Side-chain requirements of a minibinder against an Actinophytocola O-methyltransferase domain-containing protein

The starting design is a helical minibinder of 73 residues that rests its first and third helices against an O-methyltransferase domain-containing protein from Actinophytocola. All structures and binding effects described here are computed, and none has been measured.

Target sequence, possibly a single domain of the protein: MKGTEDNLLTEPALDAPRIVSAYDWGALGDVIDVGGGDGTLLIALLNEYPALRGQVLDLPDVAEWARKRIDAAGLADRGGAIAGDFFDELPAGAEGYLLAYVLRNRDDEDARRILRRCAEAAGEDGAVFVIETVAERGAHRDLPALTALVESAGLVVADVHDAGEVAVLELSNR

Starting binder sequence: EDWEEYWRRRSLARREARAELKRRIRELAARGDPDGIDRYAEEAFEKYPGLSTWTKRLARRMVDEAKGAIAER

Predicted complex (target, then binder):
Amino acid sequence: MKGTEDNLLTEPALDAPRIVSAYDWGALGDVIDVGGGDGTLLIALLNEYPALRGQVLDLPDVAEWARKRIDAAGLADRGGAIAGDFFDELPAGAEGYLLAYVLRNRDDEDARRILRRCAEAAGEDGAVFVIETVAERGAHRDLPALTALVESAGLVVADVHDAGEVAVLELSNR
Amino acid sequence: EDWEEYWRRRSLARREARAELKRRIRELAARGDPDGIDRYAEEAFEKYPGLSTWTKRLARRMVDEAKGAIAER
Repeated sequence: MKGTEDNLLTEPALDAPRIVSAYDWGALGDVIDVGGGDGTLLIALLNEYPALRGQVLDLPDVAEWARKRIDAAGLADRGGAIAGDFFDELPAGAEGYLLAYVLRNRDDEDARRILRRCAEAAGEDGAVFVIETVAERGAHRDLPALTALVESAGLVVADVHDAGEVAVLELSNR
Repeated sequence: EDWEEYWRRRSLARREARAELKRRIRELAARGDPDGIDRYAEEAFEKYPGLSTWTKRLARRMVDEAKGAIAER
């Protein structure tokens, strides 16, 4: 029985209900869940906010899986998935670009690259949302460190919304 | 395929609407007419149905900044 690695892997599954309730996501209109994986968060958002439309952006095989899950959830009229690499140029025009649990295992250089791509796609009219566990135990970055990282990428923290052990950082260009 | 084209067309239309809102607010600010800016903002929300609440908040912020610039003269 080995107790050391297992004790360090105590991260909970995505806490979609707390994230969904932490911000009025429906106000955004169009979102891209950058690195959105199997679509769990986007599906929860679309179910709660009928005015919201969105896409998962992830690598080809992951995006195909997210598309199937979104279709199976009955959300194909408002939800989808596109293949992309978040180190490359992202589709422009959405009001919100979400990075949920994307930066947590990335070093600062890669995290800044990802943040800059989101900032470029959002432009002056959109916002970037970083959604990360910031609790001390197991977190790669606490809130001050995450704020410093975001600012080093040229973004401004406009607001921070509490979702329990998760923080939702609302970011803008400038 | 159909979804990707729909999204692309929707995204373009929404960006064009936001650009037109910004252009018109700037034009009205150059005329120095703060009441005209307020009337345009209300009319624009009717002209572009489907604008998100987010975009309407952005437009209001631009209106407030433009009126502040007029008042500084």

On binder helix 1, W3 and W7 lie against the target's strands around Q55, while R10, R14, R18 and K22 pair with acidic target residues among D30, E95, E124 and D125. Binder loop residue S52 and the start of helix 3, including W54, meet target A27, L28 and E95. Each design is made from, and compared with, the incumbent, the best design up to that point. Mutations always refer to the binder.

1. The complex between the target and the K22->G variant is predicted to be far weaker than the starting one. K22 forms salt bridges with target E124 and D125, and without it the model cannot place the binder reliably. Glycine removes the charge and also destabilizes helices, so either effect may contribute.

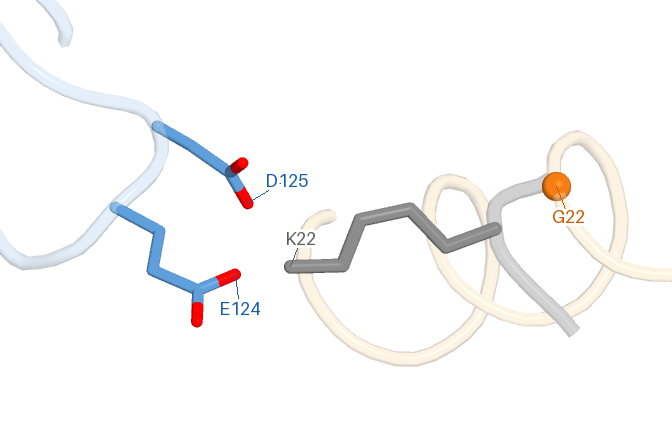
K22->G beside target E124 and D125, with the old side chain in gray, the new residue in orange and target residues in blue. Dashes in these pictures mark polar contacts in a single prediction; the text goes by what most predictions agree on, which may be fewer bonds.

2. S52->A is expected to weaken binding severely. Serine hydrogen-bonds to target E95 and the backbone of target L28, whereas the alanine variant has no dependable binding mode. The missing hydroxyl probably helps fix this loop against the target.

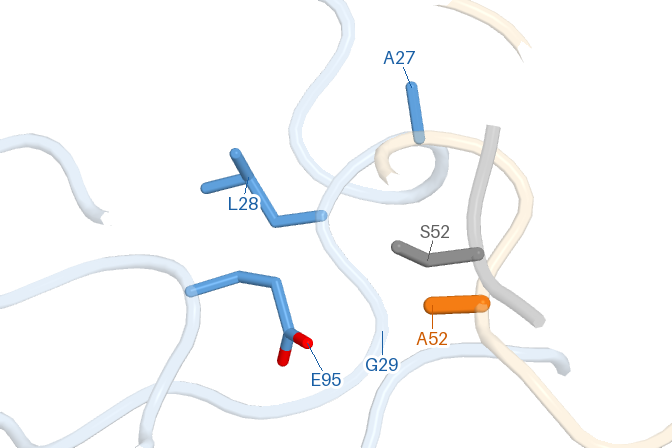
S52->A with target A27, L28, G29 and E95.

3. Modelled engagement of the target by the R15->E + S52->T variant wanes sharply, and its position becomes uncertain. R15 lies against target G93, near acidic residues that could repel a glutamate. Threonine keeps the hydroxyl at position 52 but adds a methyl group that might crowd the loop. The two effects cannot be separated.

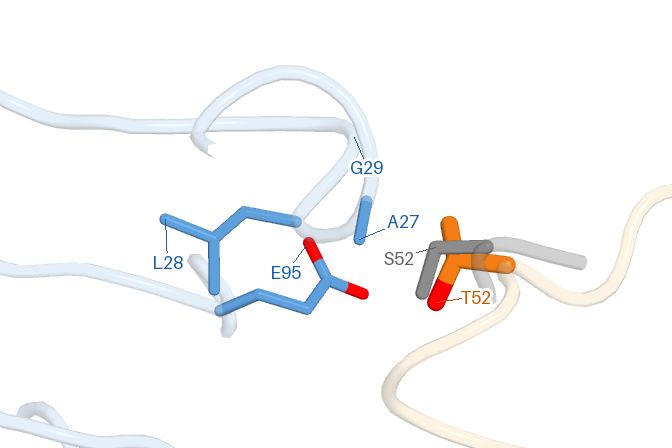
S52->T with target A27, L28, G29 and E95.

4. The R14->E + K22->P variant is predicted to bind far less tightly than the incumbent, and no reliable complex emerges. R14 pairs with target D30 and E95, so glutamate would turn attraction into repulsion. Proline gives up the salt bridges of K22 and can disrupt helix 1. Either mutation could suffice, and the starting design remains the incumbent.

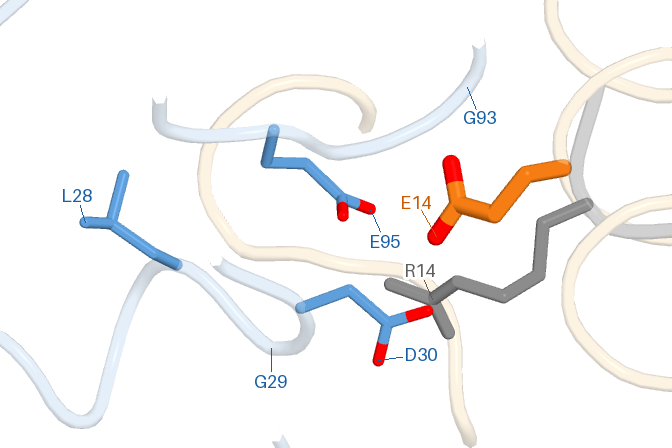
R14->E, with the variant superimposed on the earlier design's pose, near target L28, G29, D30, G93 and E95.

5. R18->I is expected to improve binding. The arginine forms salt bridges with target E95 and D125 and a hydrogen bond to the target G93 backbone; isoleucine keeps only the packing against D125. Binder R14, however, leaves target D30, settles against E95 and bonds to the backbones of G93 and D125, while binder W3 loses its packing against target Q55. The two arginines may have been competing for one site that R14 serves better alone. This design becomes the incumbent.

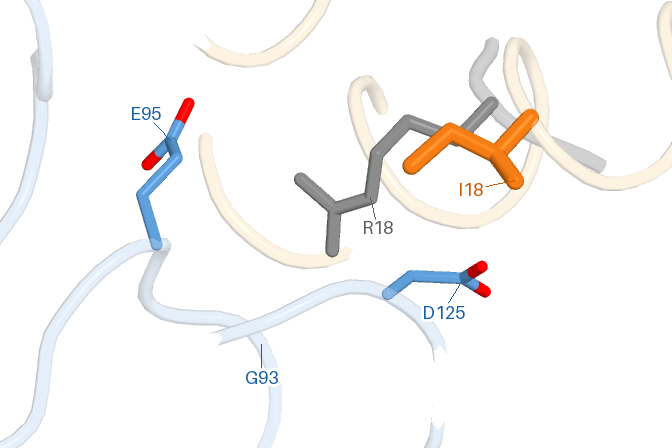
R18->I with target G93, E95 and D125.

6. Predicted engagement by the E1->H variant persists essentially unchanged. Neither residue makes lasting contact from the binder's N-terminus. Binder W3 regains target Q55 without evident benefit, and the mutation is not kept.

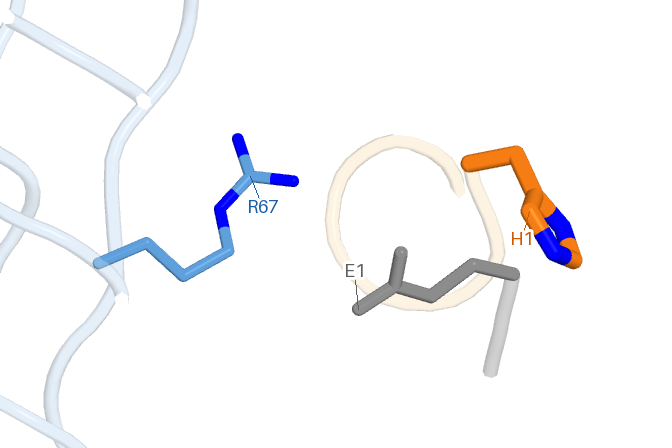
E1->H with target R67.

7. The R57->E variant is computed to bind about as tightly as the incumbent. The arginine only grazes target A27, and the glutamate makes no persistent contact, which suggests that positive charge is dispensable here. R57 stays.

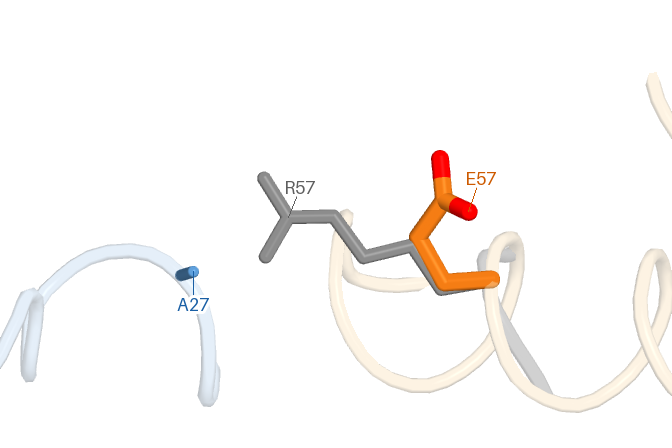
R57->E with target A27.

8. W54->H is expected to weaken binding greatly, and the variant cannot be positioned with confidence. The tryptophan lies against target L28, E95, D125, G126 and A127, and its backbone hydrogen-bonds to that of target A27. The smaller, more polar histidine ring probably cannot cover this surface.

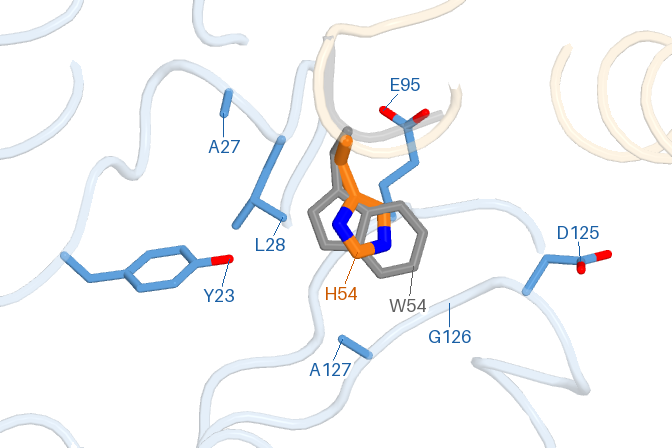
W54->H with target Y23, A27, L28, E95, D125, G126 and A127.

9. Modelled engagement by the W3->F variant intensifies. Tryptophan contacts target R78, G79 and G80; phenylalanine keeps these and also reaches target R53, Q55 and D77. Binder W7 gains packing against target V31 and I32, and binder R10 a salt bridge with target E95. Glycines leave the target backbone exposed, and the smaller ring appears to sit better on it. The new incumbent carries R18->I + W3->F.

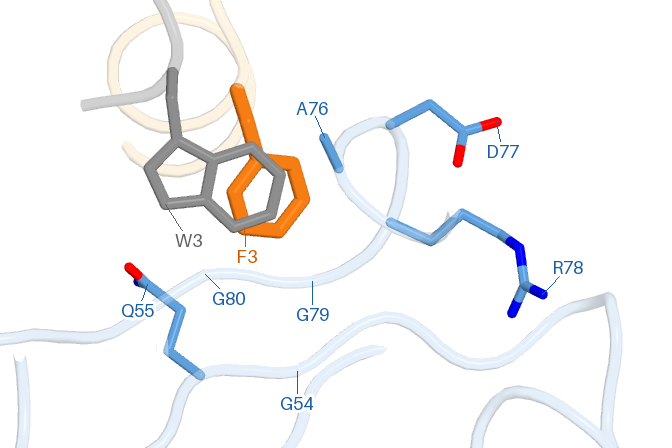
W3->F with target G54, Q55 and A76 through G80.

10. The W54->H variant, now built on the incumbent with F3, is again predicted to bind far less tightly. The tryptophan's contacts from target L28 to A127 give way to an ill-defined complex, so the better fit at position 3 does not appear to compensate.

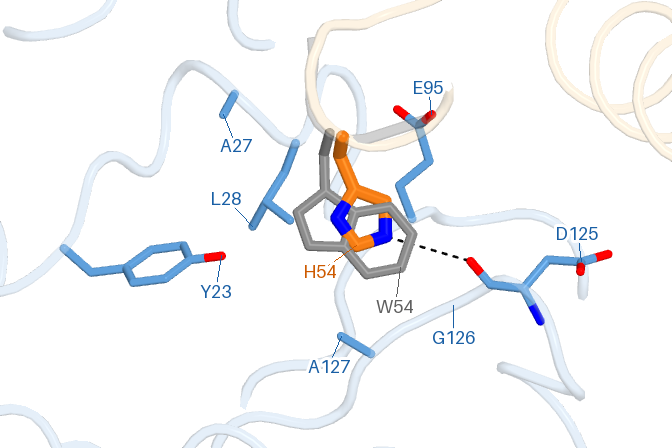
W54->H among target Y23, A27, L28, E95, D125, G126 and A127.

11. E4->A + R14->Q is expected to weaken binding drastically, leaving no credible binding mode. E4 has no lasting target contact, whereas R14 forms a salt bridge with target E95 and bonds to the target D125 backbone. Losing the arginine's charge and reach is the likelier cause, although the pair does not isolate it.

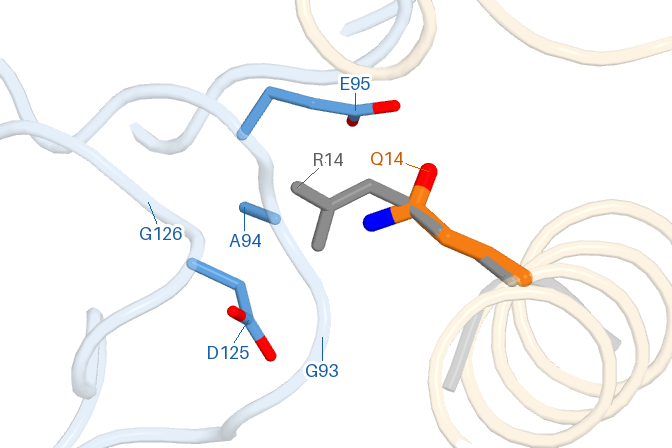
R14->Q with target G93, A94, E95, D125 and G126.

12. Predicted engagement by the W54->M variant falls steeply, and its placement is unresolved. Methionine is hydrophobic but narrow and flexible. Together with the histidine results, this suggests that the surface between target L28 and A127 needs a broad, rigid ring as well as nonpolar character.

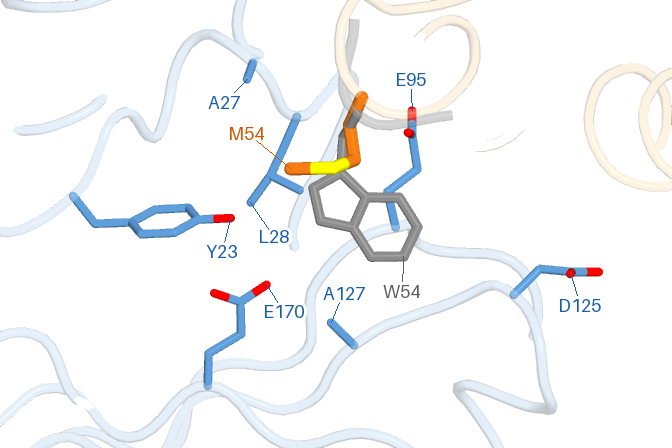
W54->M with target Y23, A27, L28, E95, D125, A127 and E170.

13. The L58->M variant is computed to bind roughly as tightly as the incumbent. Both side chains rest against target D125, so this contact seems to accept either nonpolar shape. Leucine is retained.

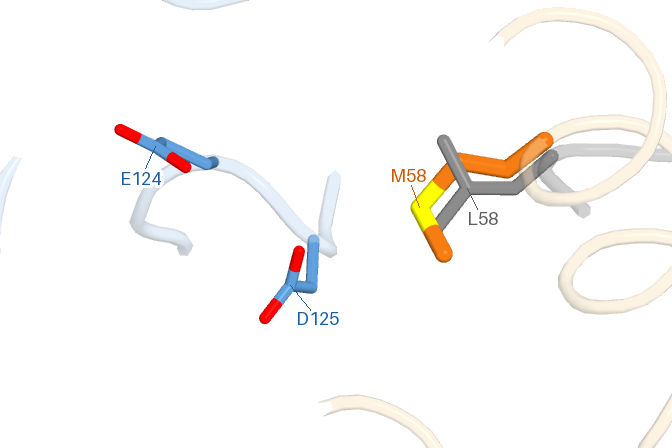
L58->M with target E124 and D125.

14. R10->Q is expected to weaken binding. Despite lying near the like charge of target R53, the arginine forms salt bridges with target D30 and E95. Glutamine merely brushes R53, and binder S52 loses its bond to the target L28 backbone. Attraction to the acids apparently outweighs the nearby repulsion.

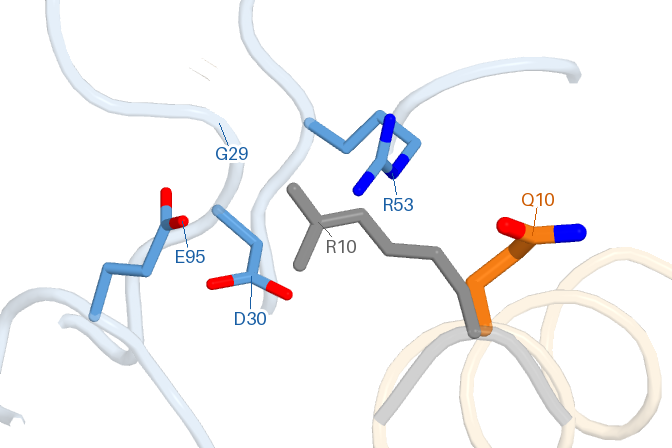
R10->Q with target G29, D30, R53 and E95.

15. Modelled engagement by the R57->I variant wanes sharply, with no trustworthy arrangement of the two proteins. The contacts do not explain this, since R57 only skims target D24 and A27, and glutamate was tolerated earlier. A nonpolar, beta-branched residue may suit this part of helix 3 poorly.

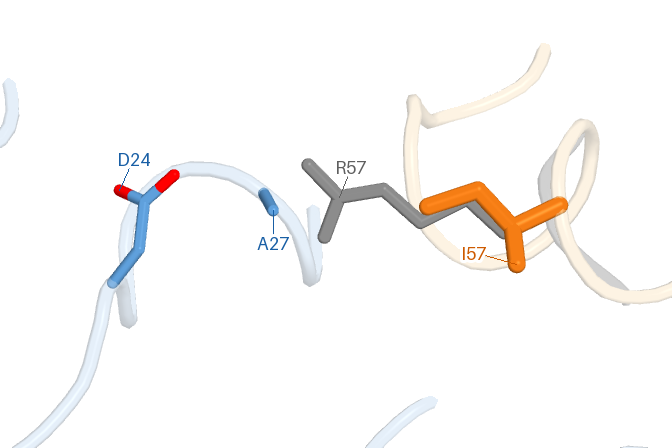
R57->I with target D24 and A27.

16. The F3->M variant is predicted to bind less tightly than the incumbent. The ring's broad contact with target R53, Q55 and D77 through G80 shrinks to a light touch on target A76 and G79. Binder S11 gains contact with target G93, but binder R10 and S52 lose their bonds to target E95 and L28, respectively. A flexible chain seems a poor substitute for a flat ring here.

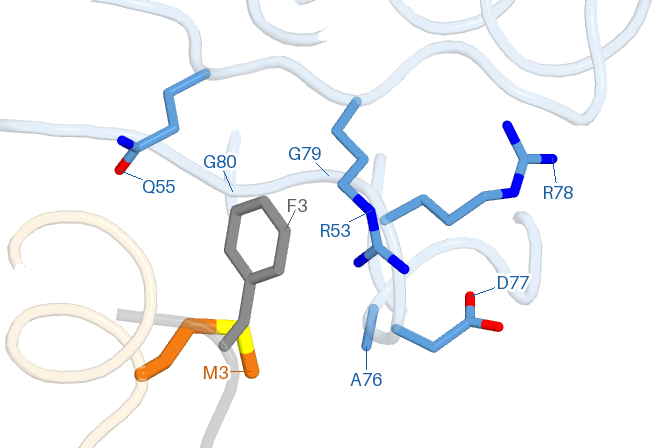
F3->M with target R53, Q55 and A76 through G80.

17. R10->L is expected to weaken binding severely. Leucine forfeits the salt bridges to target D30 and E95 and scarcely reaches target R53. Binder S11 gains a bond to the target G93 backbone, but binder F3, R14 and S52 lose links to target R53, D125 and L28, respectively. As with glutamine, the lost charge is the probable cause, and a nonpolar group beside the acids may add a further penalty.

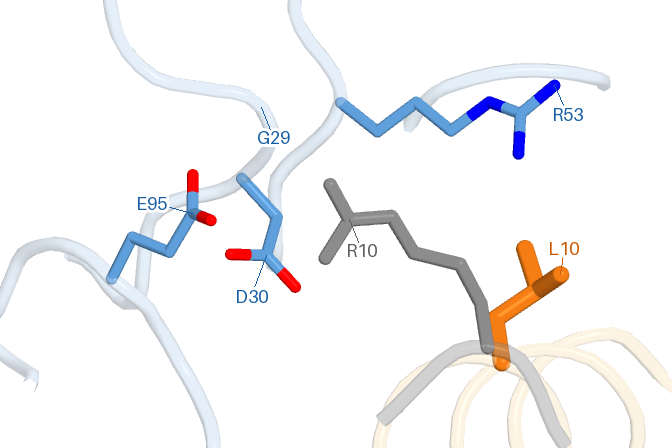
R10->L with target G29, D30, R53 and E95.

18. Predicted engagement by the W7->M + T53->E variant intensifies greatly. Methionine keeps the tryptophan's contacts with target D30, R53 and Q55 but gives up V31, I32 and G54. Glutamate still rests against target A27, without the threonine's backbone hydrogen bond. Binder S11 gains contact with target G93, while binder F3 and Y6 lose packing against target R53, and binder R10 against target D30. These mostly reduced contacts do not explain the gain, and neither mutation can be credited alone. Both are carried forward.

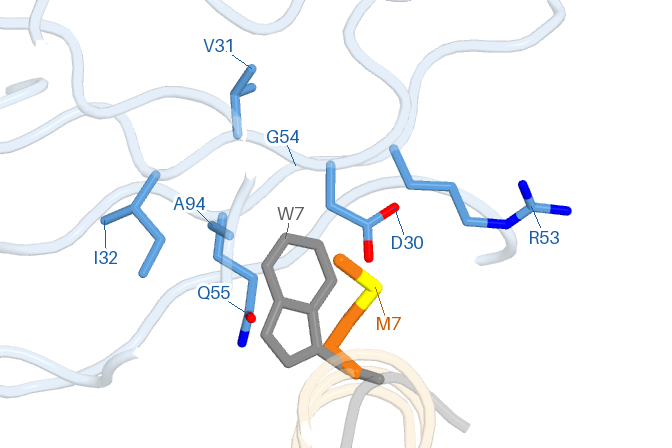
W7->M with target D30, V31, I32, R53, G54, Q55 and A94.

The best design overall carries W3->F + W7->M + R18->I + T53->E. It is predicted to bind far better than the starting design, through a confidently modelled interface.

Final binder sequence: EDFEEYMRRRSLARREAIAELKRRIRELAARGDPDGIDRYAEEAFEKYPGLSEWTKRLARRMVDEAKGAIAER

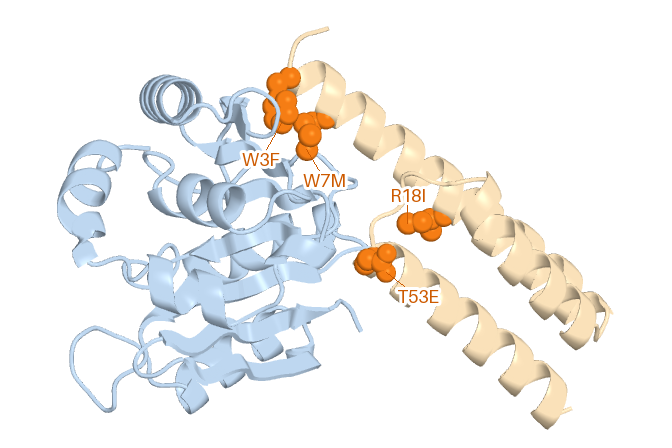
The final complex, with the target in pale blue, the binder in pale orange and side chains that differ from the start as orange spheres.

For this target, the predictions favor two aromatic anchors on the binder. Position 3 does best with phenylalanine against target Q55 and D77 through G80, and position 54 with tryptophan between target L28 and A127. They also favor positive charge facing the target's acids: R10 at D30, K22 at E124 and D125, and probably R14 at E95, although R14 was only altered alongside other residues. More charge is not always preferred, since isoleucine outperforms arginine at position 18. Serine suits position 52, where it bonds to target L28 and E95, and M7 with E53 is favored as a pair.

Position 1 tolerates histidine, position 57 glutamate and position 58 methionine. The predictions argue against methionine at either anchor, histidine at 54, neutral residues at 10, glycine at 22, alanine at 52 and isoleucine at 57.